Substitutions in an antibody Fv against an archaeal phage protein

The target is a phage protein from Archaea, possibly a single domain of it.

Target sequence: MSENLNVTLCYYGISPWEIEVLYGFLNSHFTIIQDEIEANDDDFVSFLDVDIPLTFNDAFFQWFDFKRWEKVKAVFKEMKRRRGSGNALKIVINFSGNPKIGFTIDTEDKQWFDNAIEKIDSVLELLPYHLDPQKIPSDVTEVSYKFDSKSIRWRLNTASSAEKQFMFKGDSWKEIK

Starting Fv, numbered sequentially along each chain: VH: QVQLVQSGAEVKKPGSSVKVSCKASGGLLFDSSVSWVRQAPGQGLEWMGWIRVRSDYTNYAQKFQGRVIITADESSNTAYMELNSLKSEDTAVYYCAKKNSTTNYRQSSQAGVGLAIWGQGTMVTVSS VL: DIVLTQTPLSLPVSLGDQASISCRSSQSLVDSNGNNKLHWYLQKPGQSPKLLIYKASNRASGVPDRFSGSGSGTDFTLKISRVEAEDLGVYFCSQKVNGKTLTFGAGTKLELK

The predicted pose of the binder on its target:
């Protein structure tokens, strides 16, 4: 079977040099598909969506190497530093799987942005509890996390299936009608 | 197909406060920012602020800083705008508005720009 | 602090006329990506504003092709090739070039002579 693992970088407002640095840390493990798009979100001057074709689990980070992952995180934090408080940046990091796991980082404060980036790994320990088949709605294909600046951690946020959307409220999923 | 339905008209006395609600149906309110815009009778549009529900982040126009509070209740899919210390100059129609959600940035219909979805407006009259 | 100046403030027309509305910005509306972050709205009497043109020249969904936007940097124009009765109302330009603060022009009232 082919071992062609494609990371997709979909972006606008990210410099060629920033993309080249990110490419350099990913190219040893992935084929990189670059998709520069027209800016289409008034809330953000810069946008980067990283779509990783592997499941968010310990095996991924052992294979990819935690030290290399630290360098990737540093690139994201540097992107935020370079834009300051005046130029809004949104980064979305997705891991394939059933369900797909997504992290959105769009906080304006540099410290909270950096905390969100650094705390992605901490979610690994929570996945067995968060993805418990007895708690998660059936047929969910996608789960997203929201970074809570007060508690300085990622929390379950939304989930979706083909026809339904859910919001995590209290200790359970509630369908959004 | 997201629709924004606002609370009804209000008559207020100077010095009081008003809280206008904006409920979304047909989609998720918190996938995009929600702006509040007012229009005094015979006047233009004036931006007051917005909330990005997903990130719990608010941004206020300098003119309203300290008097306006914009909040959201995710469980009821509703945003709120509270304006304090009302004056007769605050008599206006108050609108909530949002852009289309940008959940798929690669779609040819790239409609995450501009305020595409508006509530019906809420008339607030401040009479002395 | 970005100020949008619309001219004229009132534009009397006959049905079938061409109409041209100007929006001039105190600062460039080109963002770091090269996009012109200027939008146009129409507010018909008694209605909420409706988005017509986004990013200077792109028509919003359902907007007839008689509406066109042009311009770059600080000078922008909205044109209507053949004014119809449904086009009457007040036109506003707006900007959000920094992704944070939003401002509107004072408006141009398109009305029958």
């Amino acid at each position: 079977m082919s071992e062609n693992l494609n990371v997709t970088l979909c972006y606008y407002g990210i410099s060629p040099w920033e993309i080249e640095v990110l490419y350099g840390f990913l190219n040893s493990h992935f084929t990189i598909i670059q998709d520069e798009i027209e800016a289409n979100d008034d809330d953000f001057v810069s946008f980067l969506d990283v779509d990783i074709p592997l499941t968010f689990n310990d095996a991924f980070f052992q294979w990819f190497d935690f030290k290399r992952w630290e360098k990737v995180k540093a690139v994201f934090k540097e992107m935020k530093r370079r834009r300051g408080s005046g130029n809004a940046l949104k980064i979305v990091i997705n891991f394939s799987g059933n369900p797909k796991i997504g992290f959105t980082i769009d906080t304006e404060d540099k410290q909270w942005f950096d905390n969100a980036i650094e705390k992605i790994d901490s979610v690994l320990e929570l996945l067995p509890y968060h993805l418990d088949p007895q708690k998660i709605p059936s047929d969910v294909t996608e789960v997203s996390y929201k970074f809570d600046s007060k508690s300085i951690r990622w929390r379950l946020n939304t989930a979706s299936s083909a026809e339904k959307q859910f919001m995590f409220k209290g200790d359970s999923w509630k369908e959004i009608k | 197909q997201v629709q924004l339905v606002q609370s009804g008209a209000e008559v207020k006395k100077p010095g009081s406060s008003v809280k206008v609600s904006c409920k979304a149906s047909g989609g998720l309110l918190f996938d995009s920012s929600v702006s509040w815009v007012r229009q005094a009778p015979g006047q233009g549009l004036e931006w007051m602020g917005w909330i990005r529900v997903r990130s719990d982040y608010t941004n206020y126009a300098q003119k309203f800083q300290g008097r306006v509070i914009i909040t959201a209740d995710e469980s009821s899919n509703t945003a709120y705008m509270e304006l304090n210390s009302l004056k007769s100059e605050d008599t206006a129609v108050y609108y909530c508005a949002k852009k289309n959600s940008t959940t798929n940035y690669r779609q040819s219909s790239q409609a995450g720009v501009g305020l595409a979805i508006w509530g019906q407006g809420t008339m607030v009259t401040v009479s002395s | 602090d970005i100020v949008l100046t619309q001219t004229p403030l009132s534009l009397p027309v006959s049905l079938g006329d061409q109409a041209s509305i100007s929006c001039r910005s105190s600062q460039s509306l080109v963002d770091s990506n090269g996009n012109n972050k200027l939008h146009w709205y129409l507010q018909k009497p008694g209605q909420s504003p409706k988005l017509l043109i986004y990013k200077a020249s792109n028509r919003a969904s359902g907007v007839p092709d008689r509406f066109s936007g042009s311009g770059s940097g600080t000078d922008f124009t909205l044109k209507i090739s053949r004014v119809e009765a449904e086009d009457l109302g007040v036109y506003f330009c707006s900007q959000k070039v920094n992704g944070k603060t939003l401002t509107f022009g004072a408006g141009t009232k398109l009305e029958l002579k």

All structures and binding outcomes here are computed predictions, and none comes from a laboratory measurement.

Does heavy-chain R52D/R106N/V113I make the starting design, the first parent, stick better to the target?

Result: No, predicted binding is far worse, and the candidate has no reliable pose. In the parent, Arg52 in CDR-H2 forms a salt bridge with target Glu108, while in CDR-H3 Arg106 pairs with target Asp35 and Val113 rests on target Asn40 and Asp42. Removing positive charges and adding a negative one plausibly suits this acidic surface poorly.

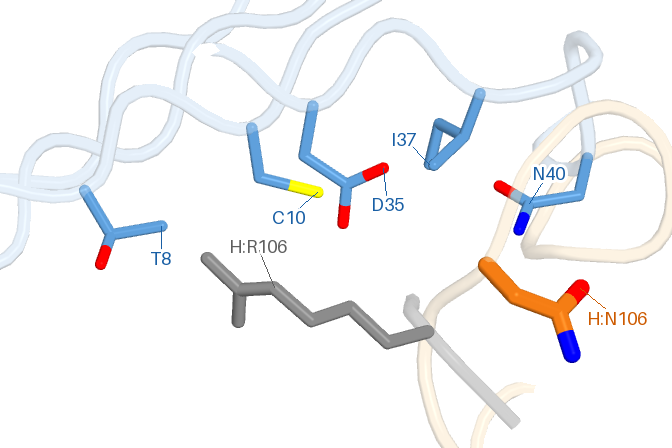
Heavy-chain R106N laid onto the parent's pose near target Cys10 and Asp35, with the old side chain gray, the new one orange and target residues blue. Here and below, any dashes link polar atoms that lie close in one sampled model; only those that persist from model to model count as bonds in the text.

Would you keep or drop heavy-chain L28S/R52S/Y57N/K99R?

Result: Drop it; predicted binding suffers greatly, and no dependable pose emerges. The parent's Leu28 lies against target Ile176, Arg52 and Tyr57 meet target Glu108, and Lys99 bridges target Asp41 and Asp43. K99R preserves charge whereas R52S removes it, but the blame cannot be divided.

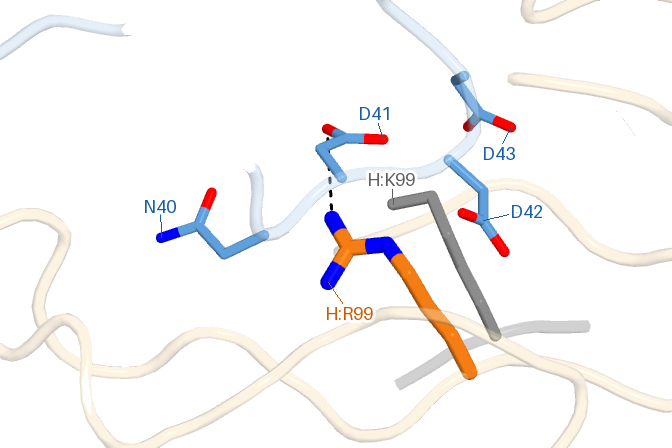
Heavy-chain K99R beside target Asp41 and Asp43.

Does heavy-chain R106H/V113R with light-chain N33D/N98G compromise binding relative to the parent?

Result: Yes, severely, by prediction. Heavy-chain His106 loses the salt bridge to target Asp35, and Arg113 keeps target Asn40 but not Asp42. Light-chain Asp33 gives up hydrogen bonds to the backbone of target Gly13 and Val45, perhaps because aspartate lacks asparagine's donor group. Light-chain position 98 stays peripheral.

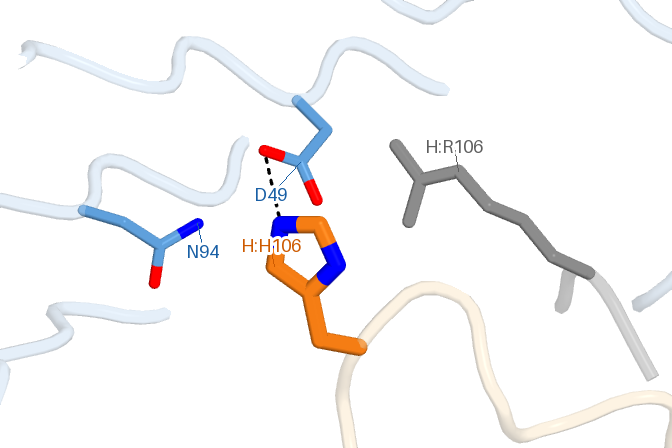
Heavy-chain R106H with target Asp49 and Asn94, the old binder laid onto the new pose.

Should I expect heavy-chain F30M/V53Q/Y105F/Q110L to boost binding?

Result: No, expect about the same binding, in a shifted pose. Phe105 leaves the tyrosine's site around target Tyr12, Asp41 and Phe47 for target Glu142 to Ser144, while Leu110 moves against target Tyr12 and Phe47. Met30 and Gln53 only graze the target. The new packing may offset the losses, and the parent stays.

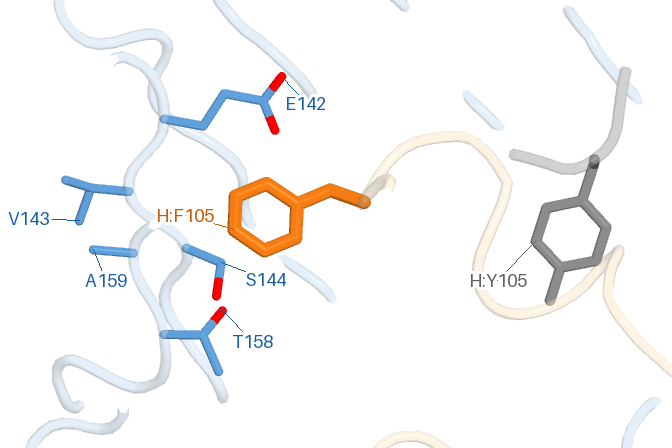
Heavy-chain Y105F near target Glu142, Val143 and Ser144, the old binder laid onto the new pose.

Where does heavy-chain S55I with light-chain K37E/H39K stand relative to the parent?

Result: Behind it in predicted binding. Heavy-chain Ile55 gains packing on target Asp106, and light-chain Lys39 turns a hydrogen bond with target Asp42 into a salt bridge. However, light-chain Glu37 brings negative charge where lysine skirted target Asp41 and Asp42, and CDR-H3 loses packing along that loop. Repulsion may outweigh the gains.

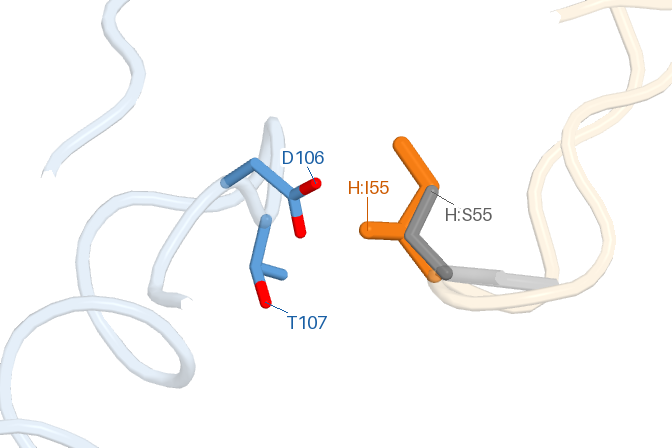
Heavy-chain S55I beside target Asp106 and Thr107.

Does heavy-chain L28N/R52N help the binder hold the target?

Result: No, predicted binding is much worse, with no trustworthy pose. Asn28 is a polar replacement for the leucine against target Ile176. Asn52 lacks the reach and charge that let arginine lie on target Phe44 and pair with Glu108. Replacing Arg52 again accompanies a collapse, though never in isolation.

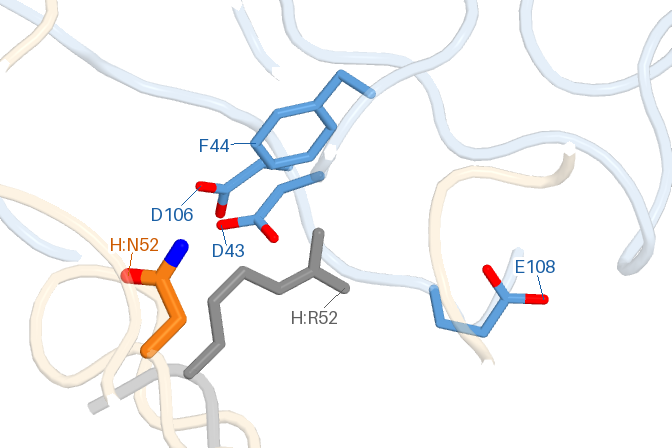
Heavy-chain R52N near target Phe44 and Glu108.

Would you keep heavy-chain F30Y/V113G or drop it?

Result: Drop it; predicted binding suffers. Tyr30 in CDR-H1 moves from target Thr158 and Met167 to Lys146 and Asn157, hydrogen-bonding to the latter. Gly113 barely reaches target Asp42, and neighbouring Gly112 loses its backbone bond with target Asn40. Glycine's flexibility may loosen this part of CDR-H3.

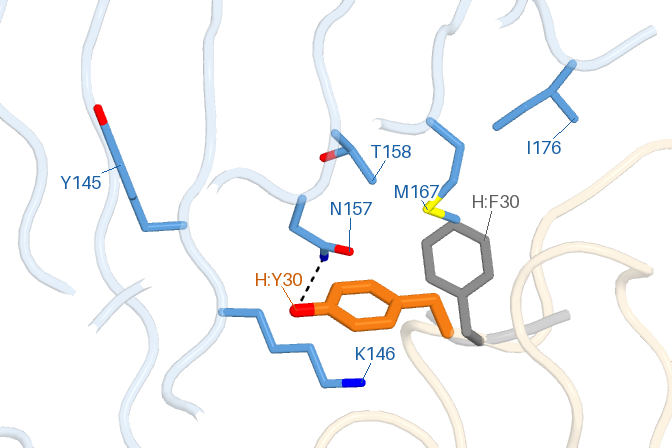
Heavy-chain F30Y among target Lys146, Asn157, Thr158 and Met167.

Does heavy-chain F30L/R106I weaken binding relative to the parent?

Result: Yes, the prediction is weaker, and neither new side chain finds a lasting contact. Leu30 gives up the ring's packing on target Thr158 and Met167. Ile106 loses touch with target Cys10 and has no charge to offer target Asp35.

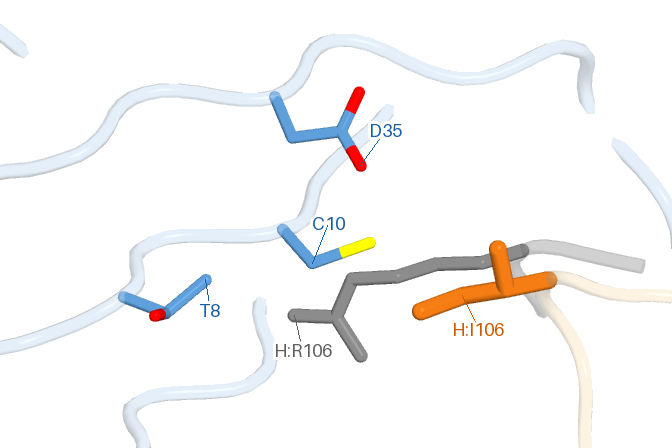
Heavy-chain R106I near target Cys10 and Asp35.

Should I expect a boost from heavy-chain F30R/Y57A/R106Q?

Result: No, expect a steep decline, with no credible pose. Arg30 puts charge where a ring met target Met167, Ala57 removes the ring against target Glu108, and neutral Gln106 cannot form a salt bridge with target Asp35. Any of these could contribute.

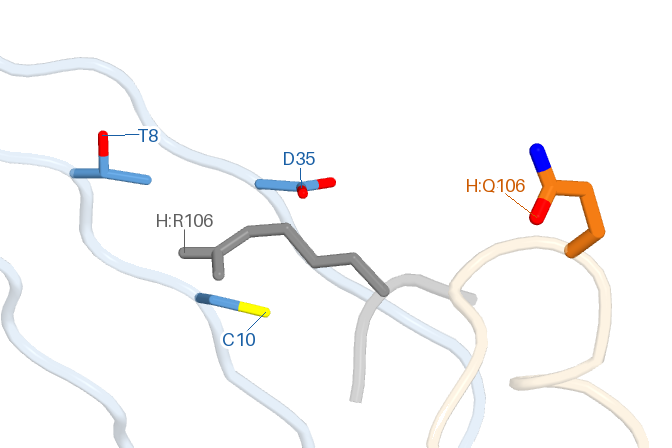
Heavy-chain R106Q laid onto the parent's pose near target Cys10 and Asp35.

How does heavy-chain S33T/V113A compare with the parent?

Result: Level with it in predicted binding, so the parent stays. Thr33 retains a hydroxyl and the hydrogen bond to target Asp43. Ala113 trades packing on target Asn40 and Asp42 for a backbone bond with Asn40, apparently a fair exchange.

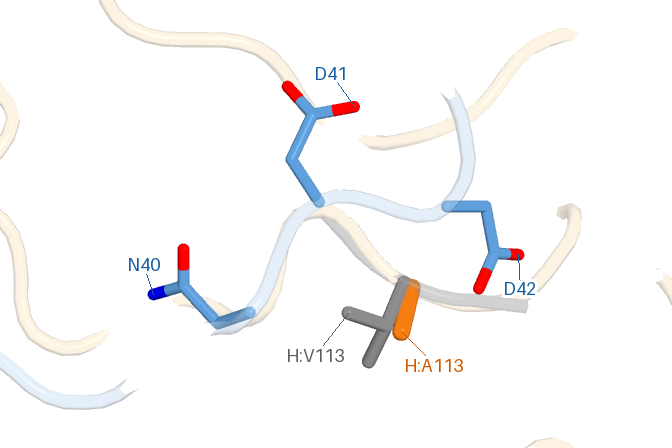
Heavy-chain V113A beside target Asn40 and Asp42.

Does heavy-chain Y105K with light-chain K96R/N98D make the binder stick better?

Result: Yes, predicted binding improves, and this candidate becomes the parent. Heavy-chain Lys105 gives up the tyrosine's broad contacts around target Tyr12 and Asn40 to form salt bridges with target Asp49 and Asp51. In CDR-L3, Arg96 keeps the bridge to target Asp43 and adds packing on Asp42, while Asp98 only brushes target Gly86. Better charge pairing is a likely explanation, though no substitution is isolated.

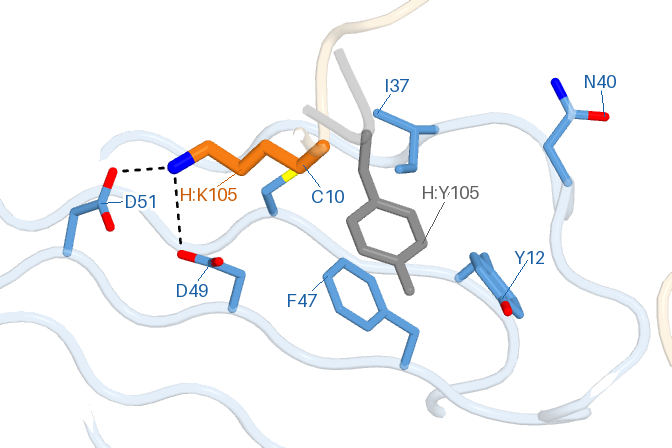
Heavy-chain Y105K with target Tyr12, Asn40, Asp49 and Asp51.

Would you keep or drop heavy-chain L28F/Y57N/T102N with light-chain G99P?

Result: Keep it as the new parent; predicted binding improves. Heavy-chain Phe28 extends leucine's contact with target Ile176 across Thr158, Gln165, Phe166 and Met167, a largely nonpolar patch suited to a ring. Heavy-chain Asn102 shifts hydrogen bonding from target Asp41 to Asn40, and light-chain Pro99 settles against target Asp43 and Val45. Heavy-chain Asn57 barely meets target Glu108, so the tyrosine appears dispensable here.

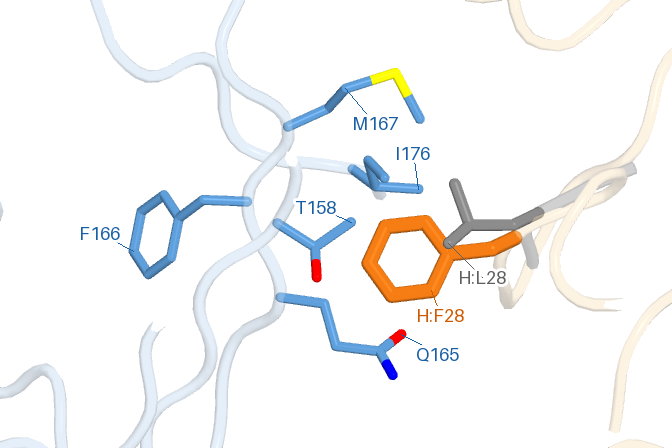
Heavy-chain L28F against target Thr158, Gln165, Phe166, Met167 and Ile176.

Does heavy-chain G26Q with light-chain H39N compromise binding?

Result: No, it roughly matches the parent in prediction and is not carried forward. Heavy-chain Gln26 loses glycine's backbone bond with target Lys177, and light-chain Asn39 loses histidine's hydrogen bond to target Asp42. Neither bond seems essential.

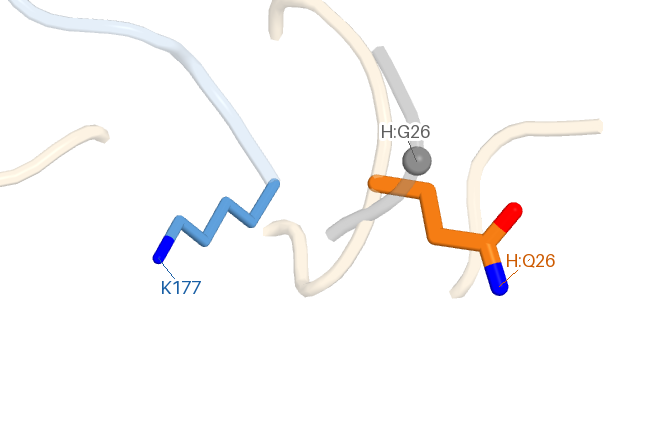
Heavy-chain G26Q beside target Lys177.

Should I expect heavy-chain F30I/V113L to strengthen binding?

Result: Yes, a boost is predicted, and this candidate becomes the parent. Phe30 no longer holds a stable contact in the previous parent, whereas Ile30 lies against target Lys146. Leu113 keeps target Asn40 and swaps Asp42 for Asp41. CDR-H2 also gains contacts, including a salt bridge from Arg54 to target Asp106, so part of the benefit may be indirect.

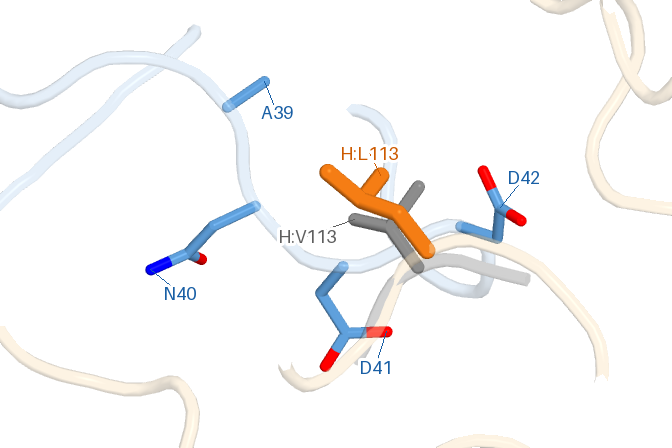
Heavy-chain V113L along target Asn40, Asp41 and Asp42.

Where does heavy-chain I30D/S55G with light-chain K37R stand against the parent?

Result: Behind it in predicted binding. Heavy-chain Asp30 gains a salt bridge with target Lys146, and light-chain Arg37 keeps the bridge to target Asp42 while adding a bond to the target's Phe44 backbone. But heavy-chain Gly55 gives up serine's hydrogen bond to target Asp106 and its packing on Thr107 and Trp112, and Arg52 loses its bridge to target Glu108. These CDR-H2 losses may dominate.

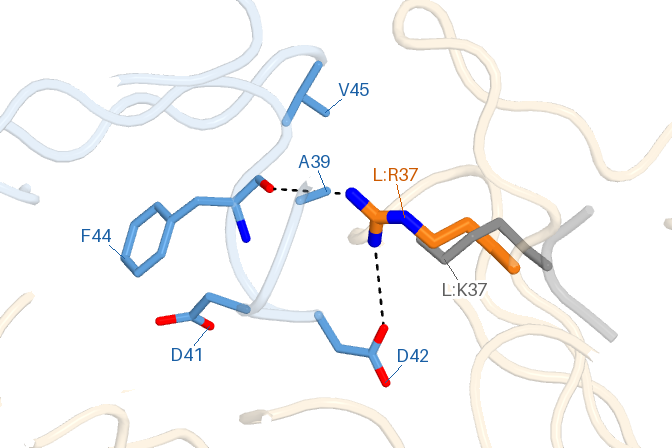
Light-chain K37R near target Asp42 and Phe44.

Does heavy-chain G112N with light-chain K100Y improve the hold on the target?

Result: No, predicted binding stays roughly where it is, and the parent remains. Heavy-chain Asn112 keeps the backbone bond with target Asp42 but trades that with Asn40 for packing on Asp41. Light-chain Tyr100 exchanges a bond to the target's Ser85 backbone for packing and hydrogen bonds at target Ala88 and Glu108. The contacts do not explain why this brings no gain.

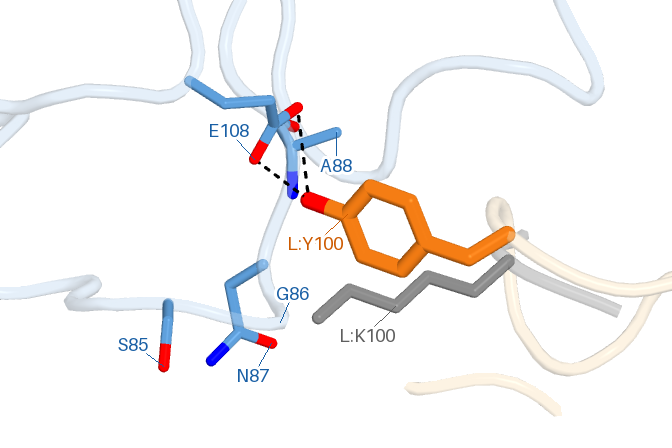
Light-chain K100Y among target Ser85, Gly86, Ala88 and Glu108.

The best design overall carries heavy-chain L28F/F30I/Y57N/T102N/Y105K/V113L and light-chain K96R/N98D/G99P. It is predicted to bind far better than the start, with a confidently modelled interface.

Final sequence: VH: QVQLVQSGAEVKKPGSSVKVSCKASGGFLIDSSVSWVRQAPGQGLEWMGWIRVRSDNTNYAQKFQGRVIITADESSNTAYMELNSLKSEDTAVYYCAKKNSNTNKRQSSQAGLGLAIWGQGTMVTVSS VL: DIVLTQTPLSLPVSLGDQASISCRSSQSLVDSNGNNKLHWYLQKPGQSPKLLIYKASNRASGVPDRFSGSGSGTDFTLKISRVEAEDLGVYFCSQRVDPKTLTFGAGTKLELK

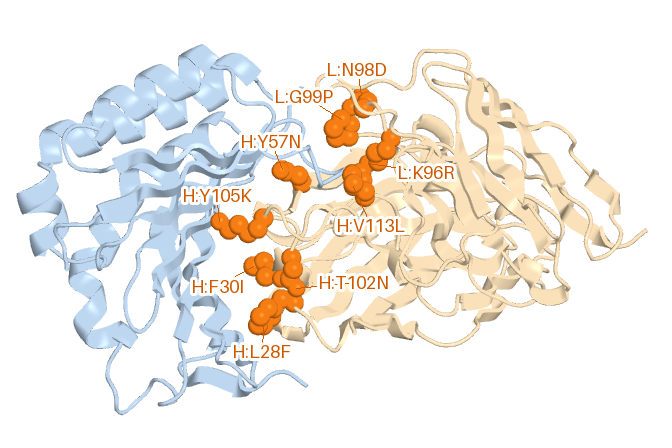
The final complex, with the target pale blue, the binder pale orange and side chains that differ from the start as orange spheres.

The predictions favor positive charge directed at the target's acidic residues. Heavy-chain Lys99 and light-chain Lys37 and Arg96 engage the target loop from Asp41 to Asp43, and light-chain Lys55 meets target Glu38. Heavy-chain Lys105 pairs with target Asp49 and Asp51, Arg106 with target Asp35, and Arg52 and Arg54 with target Glu108 and Asp106. At the target's basic Lys146 and Arg155, the partner is instead heavy-chain framework Glu74.

Around these charges, the predictions favor an aromatic ring at heavy-chain 28 for the target's Met167 and Ile176 patch, isoleucine at heavy-chain 30, leucine at heavy-chain 113 and proline at light-chain 99. Small hydroxyl side chains at heavy-chain 33 and 55 suit target Asp43 and Asp106, and the CDR-H3 backbone bonds to target Asn40 and Asp42.

They argue most against replacing heavy-chain Arg52 or Arg106, since every such candidate falls behind. Acidic residues at light-chain 33 or 37 and glycine at heavy-chain 55 or 113 also appear only in candidates with weaker predicted binding. Because substitutions always come in groups, these preferences remain inferences, and a new salt bridge alone does not guarantee a better prediction.